Scientist: The target is a GNAT family N-acetyltransferase from Actinomycetota: MDGAATRVSFRFATQDDVPAIVALVESAYRGDGSRIGWTTEADLLHGQRTDAAMVAESMSRPGLYVLLAFDGGEMVGSCELSDPSVAPQSPRGSGRAAYLGMFAVQPSLQGAGVGRAILEEAVRIARDEWGADALELTTIRQREDLIAWYERRGFTRTGEYRAFPYGDERYGKPQRDDLEQAVLSRPLR

The starting binder is a nanobody, numbered sequentially along its chain: EVQLVESGGGLVQAGGSLRLSCAASGSTVSDNNMGWYRQAPGKQRVVVASILSSGQTVYSNSVKGRFTISRDNAKNTVYLQMNSLKPEDTAVYYCWLKDINNKVYWGQGTQVTVSS

Here is the predicted structure of the unmutated complex.
């Protein structure tokens, strides 16, 4: 039952999904699932929140999608994906790179392979449906455990960093003044 | 087939106003998310304003307070009222529609030029 019964299905979100997406993302970022590795997000950030209006607006834009993952009808994970052929460019601005953001997995299912499944579906969409040359993301540089997780899945550090968006409530209240976002990239060709 | 036809662009002096129109056929404007992107010379296409199927409106910070997006369901048309225009508003403005299947349609673009 356990291994054979875990089947994740995927679809893009519609505006009707916004309340469920907000609940999932807030649960993932407030919950124990945000505490991974030696430096947890709880040590670096407090009070991350997802605004329903921001999710609705993001999904309304051309080329921005929210990919939803379901297990037995229950929403168990999500991520935001951008199609580089339609609109806004990757953080690096080179080539045709898709962007992955707002990655969330239901806390009770972390460690059950849901995160890997979502990431591989995002890769498949970007590569096979959009023809993207790479999939890029940003994450807090100090989350070395999370970066290592991405590296095991084919991402590499680009050497580029972005200033942490201090004052942007979507990223929480930083507990340190030395936070940066590392840019990671996975080639898809 | 969904088609979007923009109109209302042109040359205007700084401080002036223009109203852009986006007439849709093959889809209903109130059922879909719609909006405007613009592309300045040598720049990437960026968001200007959106009107969601719910009626919610959203604006980029650079146009907030100066631009107003609206729709007229009877005419199946979305408008962008642009007031207090600045030279940095010079761009090709593109209307877009995103349907319930996440498919995106674009208009041909209309040029707005703001002289100093």
């Amino acid at each position: 039952m356990d291994g054979a019964a875990t089947r994740v299905s995927f679809r893009f979100a519609t505006q009707d999904d916004v309340p469920a997406i907000v609940a999932l993302v807030e649960s993932a970022y407030r919950g124990d699932g945000s505490r991974i590795g030696w430096t947890t997000e709880a040590d670096l950030l407090h009070g991350q929140r997802t605004d329903a209006a921001m999710v609705a607006e993001s999904m309304s834009r051309p080329g921005l999608y929210v990919l939803l993952a379901f297990d037995g009808g229950e929403m168990v994970g999500s991520c935001e994906l951008s199609d580089p052929s339609v609109a806004p460019q990757s953080p690096r601005g080179s080539g045709r790179a898709a962007y992955l953001g707002m990655f969330a997995v239901q806390p009770s299912l972390q460690g059950a392979g849901v995160g890997r499944a979502i990431l591989e579906e995002a890769v498949r969409i970007a590569r096979d449906e959009w023809g993207a040359d790479a999939l890029e993301l940003t994450t807090i540089r100090q989350r070395e455990d999370l970066i290592a997780w991405y590296e095991r899945r084919g991402f590499t550090r680009t050497g580029e960093y972005r200033a942490f968006p201090y004052g942007d409530e979507r990223y929480g209240k930083p507990q340190r003044d030395d936070l940066e976002q590392a840019v990671l990239s996975r080639p898809l060709r | 087939e969904v088609q979007l036809v923009e109109s209302g662009g042109g040359l205007v002096q700084a401080g002036g106003s223009l109203r852009l129109s986006c007439a849709a056929s093959g889809s209903t404007v109130s059922d879909n998310n719609m909006g405007w992107y613009r592309q300045a010379p040598g720049k990437q296409r960026v968001v200007v304003a959106s009107i969601l199927s719910s009626g919610q409106t959203v604006y980029s910070n650079s146009v907030k307070g100066r631009f107003t997006i609206s729709r007229d369901n009877a005419k199946n048309t979305v408008y962008l009222q642009m007031n207090s225009l600045k030279p940095e508003d010079t761009a090709v403005y593109y209307c877009w529609l995103k349907d319930i299947n996440n498919k995106v349609y674009w208009g041909q673009g209309t040029q707005v030029t703001v002289s100093s």

Where do they meet?

Colleague: Around the target's helix bearing Glu57, Met59 and Ser60, the following loop with Arg61 and Pro62, and the strand residues Leu64 and Tyr65. Its loops at Ala13 and Val86 flank the site. Every structure and binding change here is a computational prediction, unconfirmed by measurement.

Scientist: Does leucine in place of Trp96, in the binder's CDR3, weaken the interaction?

Colleague: No, it is predicted to be essentially unaffected. Tryptophan rests against the target's Ser60 and Pro62, and leucine keeps only Pro62, which suggests a smaller hydrophobic group can suffice. The starting design remains the parent sequence.

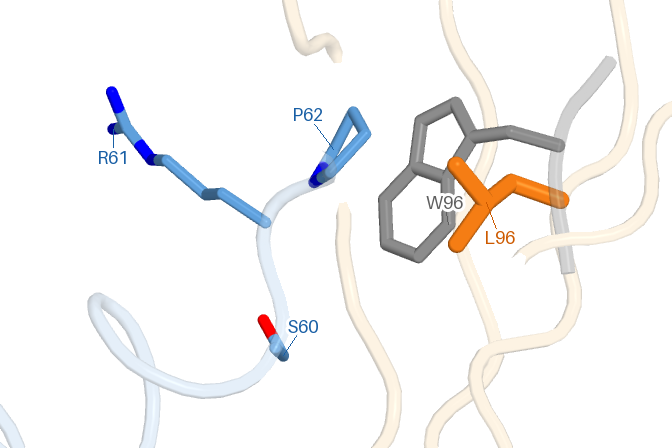
Leucine in place of binder Trp96 near target Ser60, Arg61 and Pro62, with the old side chain gray, the new one orange and the target blue. Throughout, dashed lines are the polar contacts of just the one model drawn; the text counts only contacts that most of the models share.

Scientist: Say we put glutamine in place of Asn33 in CDR1. Gain, loss, or no real change?

Colleague: A large predicted loss. Asparagine sits against the target's Ser60, and the mutant has no reliable binding pose. The amide chemistry is the same, so the extra length may be the problem.

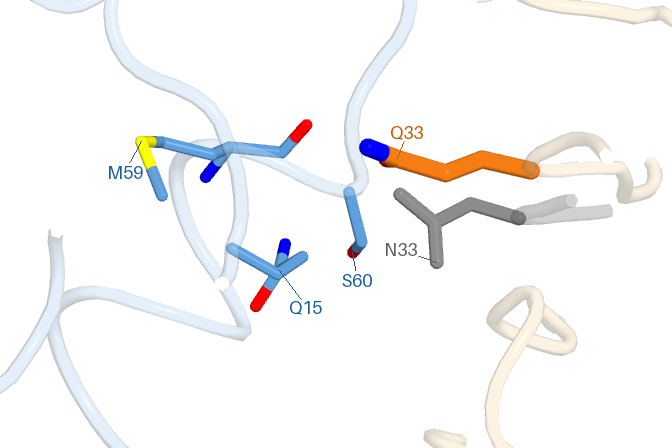
Glutamine in place of binder Asn33 near target Gln15, Met59 and Ser60.

Scientist: If the binder carried asparagine in place of Gln56 in CDR2 and isoleucine in place of Trp96, would binding get stronger?

Colleague: No, it is expected to weaken sharply, with no convincing pose. The binder's Gln56 only grazes the target's Ala53 and Ala56. Since leucine is tolerated at 96, isoleucine's branching near the backbone might fit poorly, but the two swaps cannot be separated.

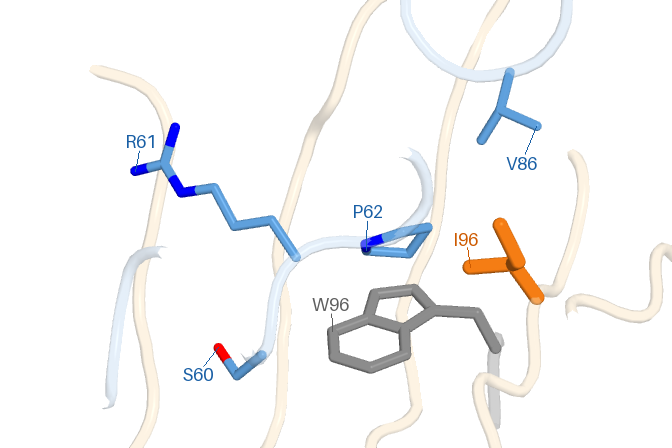
Isoleucine in place of binder Trp96 near target Ser60, Arg61, Pro62 and Val86.

Scientist: Does threonine in place of Val104 in CDR3 make the binder stickier?

Colleague: Yes, stickier in the prediction. Both residues lie against the target's Pro62, and the binder's Gln44 gains contact with target Pro88. Threonine keeps valine's shape while adding a hydroxyl, though the contacts don't show why that helps. This mutant becomes the parent sequence.

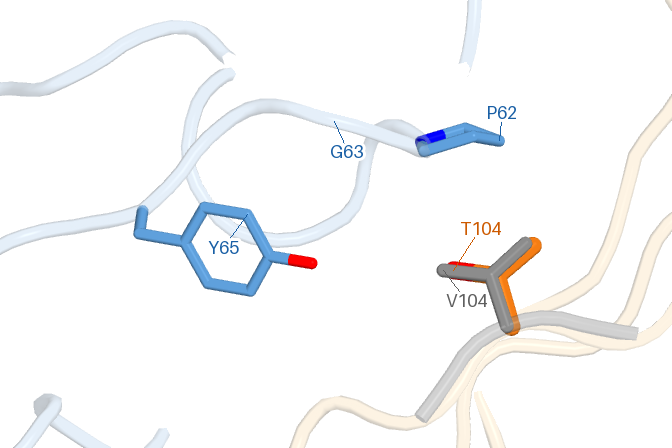
Threonine in place of binder Val104 near target Pro62, Gly63 and Tyr65.

Scientist: Does proline in place of Lys98 in CDR3 weaken the interaction?

Colleague: Yes, the predicted weakening is severe, and no dependable pose emerges. Lysine hydrogen-bonds to the backbone of the target's Met59, Arg61 and Leu64. Proline has neither the reach nor a donor for those carbonyl oxygens, so it probably removes an anchor.

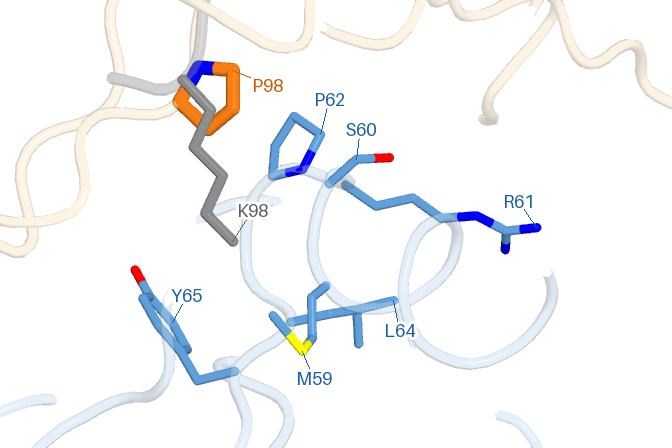
Proline in place of binder Lys98, laid onto the parent's pose, near target Met59, Arg61 and Leu64.

Scientist: Suppose we combine valine in place of Ser50 in CDR2 with phenylalanine in place of Lys98. Gain, loss, or no real change?

Colleague: A heavy computed loss, again without a trustworthy pose. Ser50 only brushes the target's Glu57 and Ser60. Phenylalanine cannot replace lysine's hydrogen bonds, which is a plausible cause, although valine may contribute.

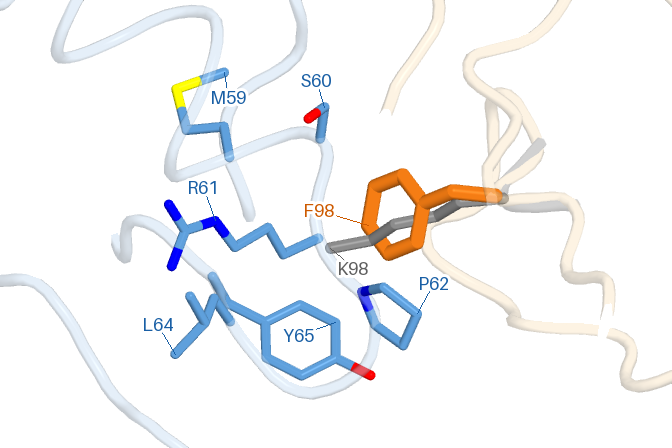
Phenylalanine in place of binder Lys98, laid onto the parent's pose, near target Met59, Arg61 and Leu64.

Scientist: With alanine in place of Trp96, would binding get stronger?

Colleague: No, it is predicted to become much weaker, and the pose is uncertain. A methyl group probably cannot cover the target's Pro62 as tryptophan or leucine does.

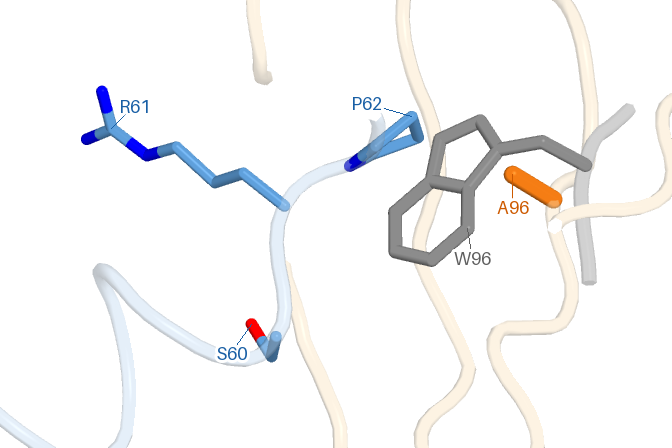
Alanine in place of binder Trp96 near target Ser60, Arg61 and Pro62.

Scientist: Do glycine in place of Leu52 in CDR2 and alanine in place of Lys98 make it stickier?

Colleague: No, less sticky as modelled. Leucine's packing against the target's Ala56 and Ser60 disappears along with lysine's hydrogen bonds. The binder adopts a different pose in which neither new residue holds a steady contact. Either swap could be responsible.

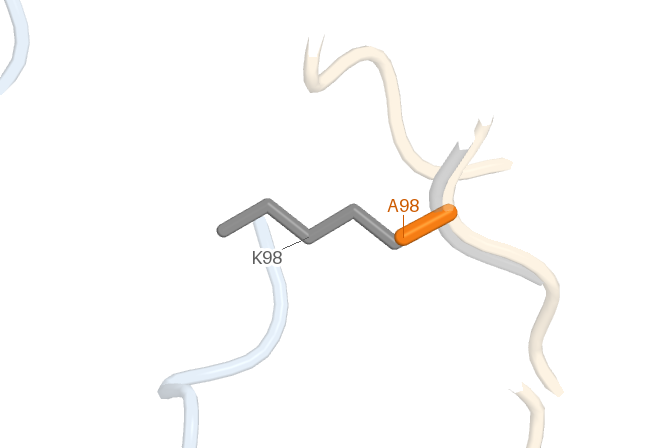
Alanine in place of binder Lys98, with the parent laid onto the mutant's pose and no target residue drawn.

Scientist: Does tyrosine in place of Asn102 in CDR3 weaken the interaction?

Colleague: Yes, it is expected to weaken greatly. In the parent sequence, asparagine hydrogen-bonds to the backbone of the target's Ala13 and leans on its Tyr65. The mutant has no credible pose, perhaps because the ring is too bulky for that space.

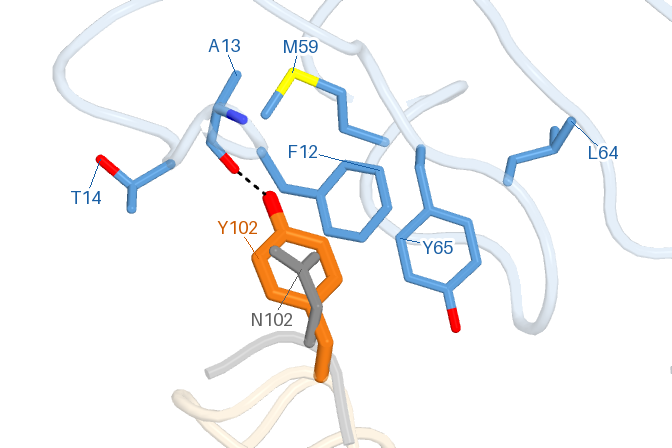
Tyrosine in place of binder Asn102 near target Ala13, Thr14, Met59 and Tyr65.

Scientist: Take aspartate in place of Leu52. Gain, loss, or no real change?

Colleague: A predicted loss. Aspartate keeps no stable contact where leucine meets the target's Ala56 and Ser60. The pose shifts, and new hydrogen bonds from the binder's Asn33 and Gln44 to the target backbone apparently don't compensate. A carboxylate may be unwelcome so near the target's Glu57.

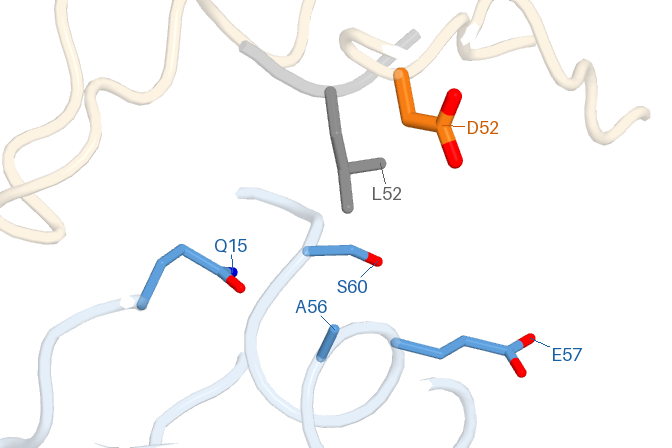
Aspartate in place of binder Leu52 near target Ala56, Glu57 and Ser60.

Scientist: If it carried lysine in place of Leu52, would binding strengthen?

Colleague: No, computed binding falls steeply, with no well-defined pose. Both charges fare badly, so repulsion from the target's Glu57 cannot be the whole explanation. This patch of helix more likely prefers an uncharged, hydrophobic partner.

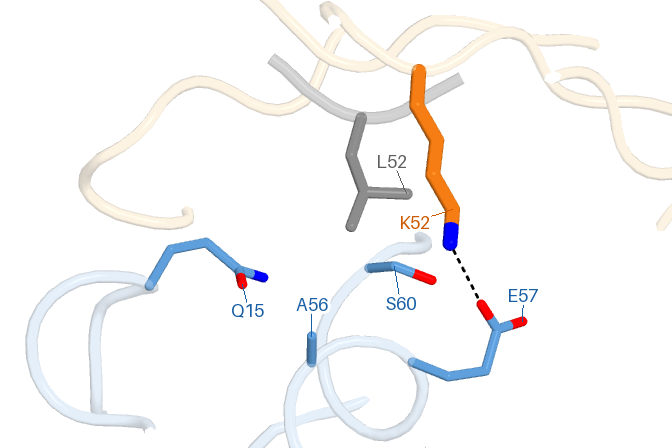
Lysine in place of binder Leu52 near target Ala56, Glu57 and Ser60.

Scientist: Do arginine in place of Lys98 and proline in place of Ile100, both in CDR3, make it stickier?

Colleague: Yes, it is predicted to be stickier. Arginine keeps the hydrogen bonds to the backbone of target Met59, Arg61 and Leu64, and also packs against target Arg61 and Pro62. Isoleucine only skims the target's Thr14, whereas proline's backbone hydrogen-bonds to that of target Gln15. The binder's Asn33 and Tyr37 also gain hydrogen bonds, to the target's Ser60 backbone and Arg61 respectively.

Arginine offers more donors and proline may stiffen the loop, but neither can take the credit alone. Both join Thr104 in the parent sequence.

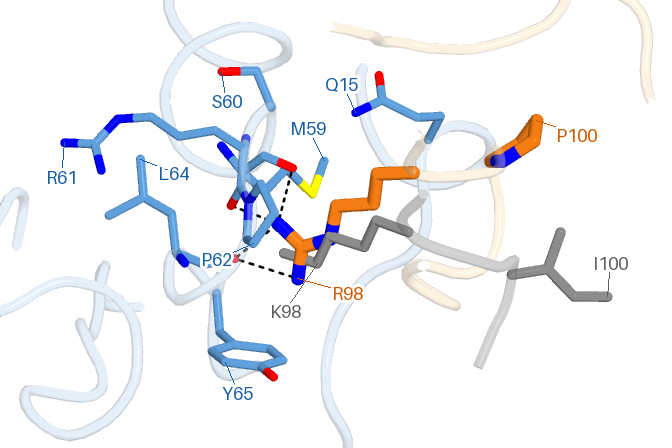
Arginine and proline in place of binder Lys98 and Ile100 near target Gln15, Met59, Arg61, Pro62 and Leu64.

Scientist: Does serine in place of Asn33 weaken the interaction?

Colleague: No, the prediction is essentially unchanged. Serine still touches the target's Ser60 but loses the hydrogen bond to its backbone, while the binder's Gln56 gains one to the backbone of target Ala53. Given glutamine's result, compactness seems to matter more than that particular bond. The parent sequence keeps asparagine.

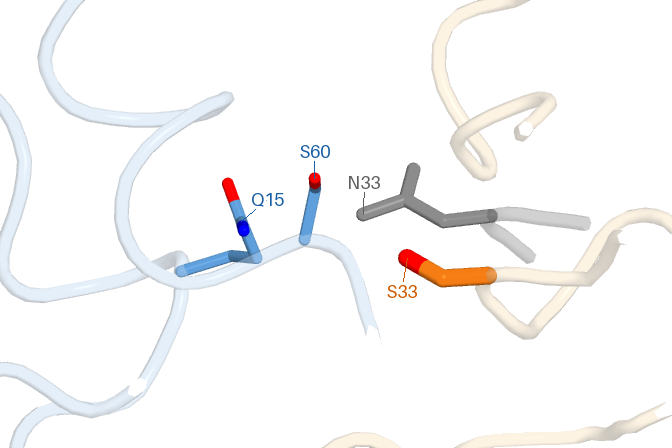
Serine in place of binder Asn33 near target Gln15 and Ser60.

Scientist: Say we put isoleucine in place of Asn102. Gain, loss, or no real change?

Colleague: A predicted gain. The hydrogen bond to the target's Ala13 goes, and isoleucine nestles against its Thr14, Met59 and Tyr65. Those side chains offer nonpolar surface, and covering it apparently outweighs both the lost bond and some lost CDR2 packing on the helix. Isoleucine enters the parent sequence.

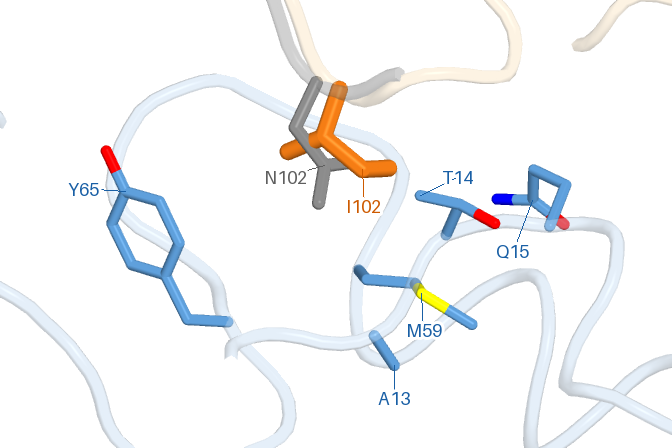
Isoleucine in place of binder Asn102 near target Ala13, Thr14, Met59 and Tyr65.

Scientist: With tyrosine in place of Ile102, would binding get stronger?

Colleague: No, it is expected to weaken markedly. Tyrosine touches the target's Ala13 and Met59 but gives up Thr14 and Tyr65, and the binder's Pro100 no longer packs against target Gln15. As before, the ring seems too large to seat well.

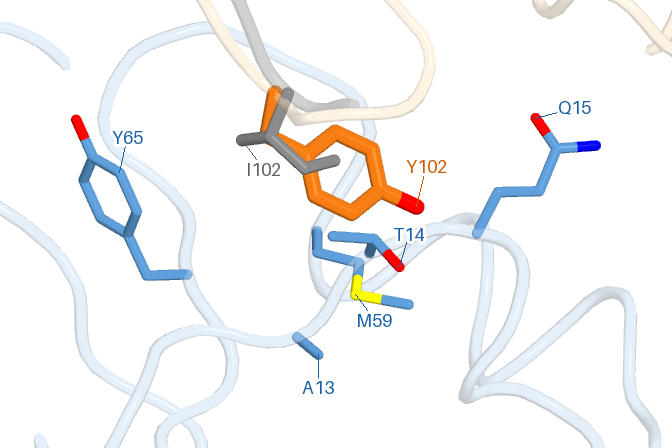
Tyrosine in place of binder Ile102 near target Ala13, Thr14, Gln15, Met59 and Tyr65.

Scientist: Which design comes out best?

Colleague: The one carrying Arg98, Pro100, Ile102 and Thr104, all in CDR3. It is predicted to bind far better than the starting design, with a confidently modelled interface: EVQLVESGGGLVQAGGSLRLSCAASGSTVSDNNMGWYRQAPGKQRVVVASILSSGQTVYSNSVKGRFTISRDNAKNTVYLQMNSLKPEDTAVYYCWLRDPNIKTYWGQGTQVTVSS

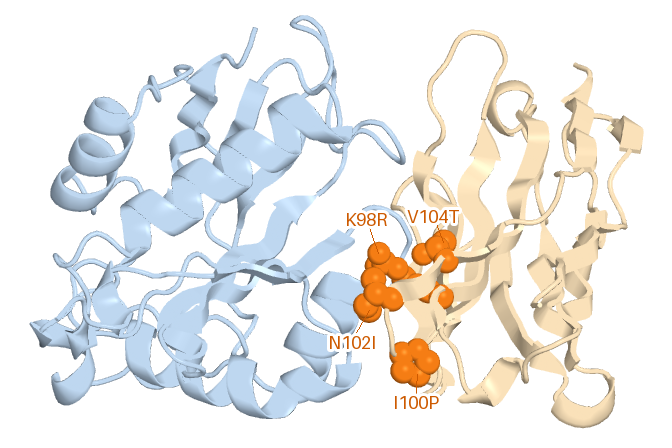
The final complex, with the target pale blue, the binder pale orange and the changed side chains as orange spheres.

Scientist: So what does this target want from a binder?

Colleague: The predictions favor a long, positively charged donor at binder position 98, reaching the backbone of target Met59, Arg61 and Leu64. Arginine there, paired with proline at 100 beside target Gln15, does best. Position 102 suits a medium-sized aliphatic residue against target Thr14, Met59 and Tyr65.

The target's Pro62 is covered by the binder's Tyr37, Trp96, Thr104 and Trp106, with leucine tolerated at 96 and threonine preferred to valine at 104. Beside the target's Ser60, the predictions favor leucine at binder position 52 and a compact polar residue at 33.

They argue against charge at 52, glutamine at 33, alanine at 96, tyrosine at 102, and side chains at 98 that cannot donate hydrogen bonds.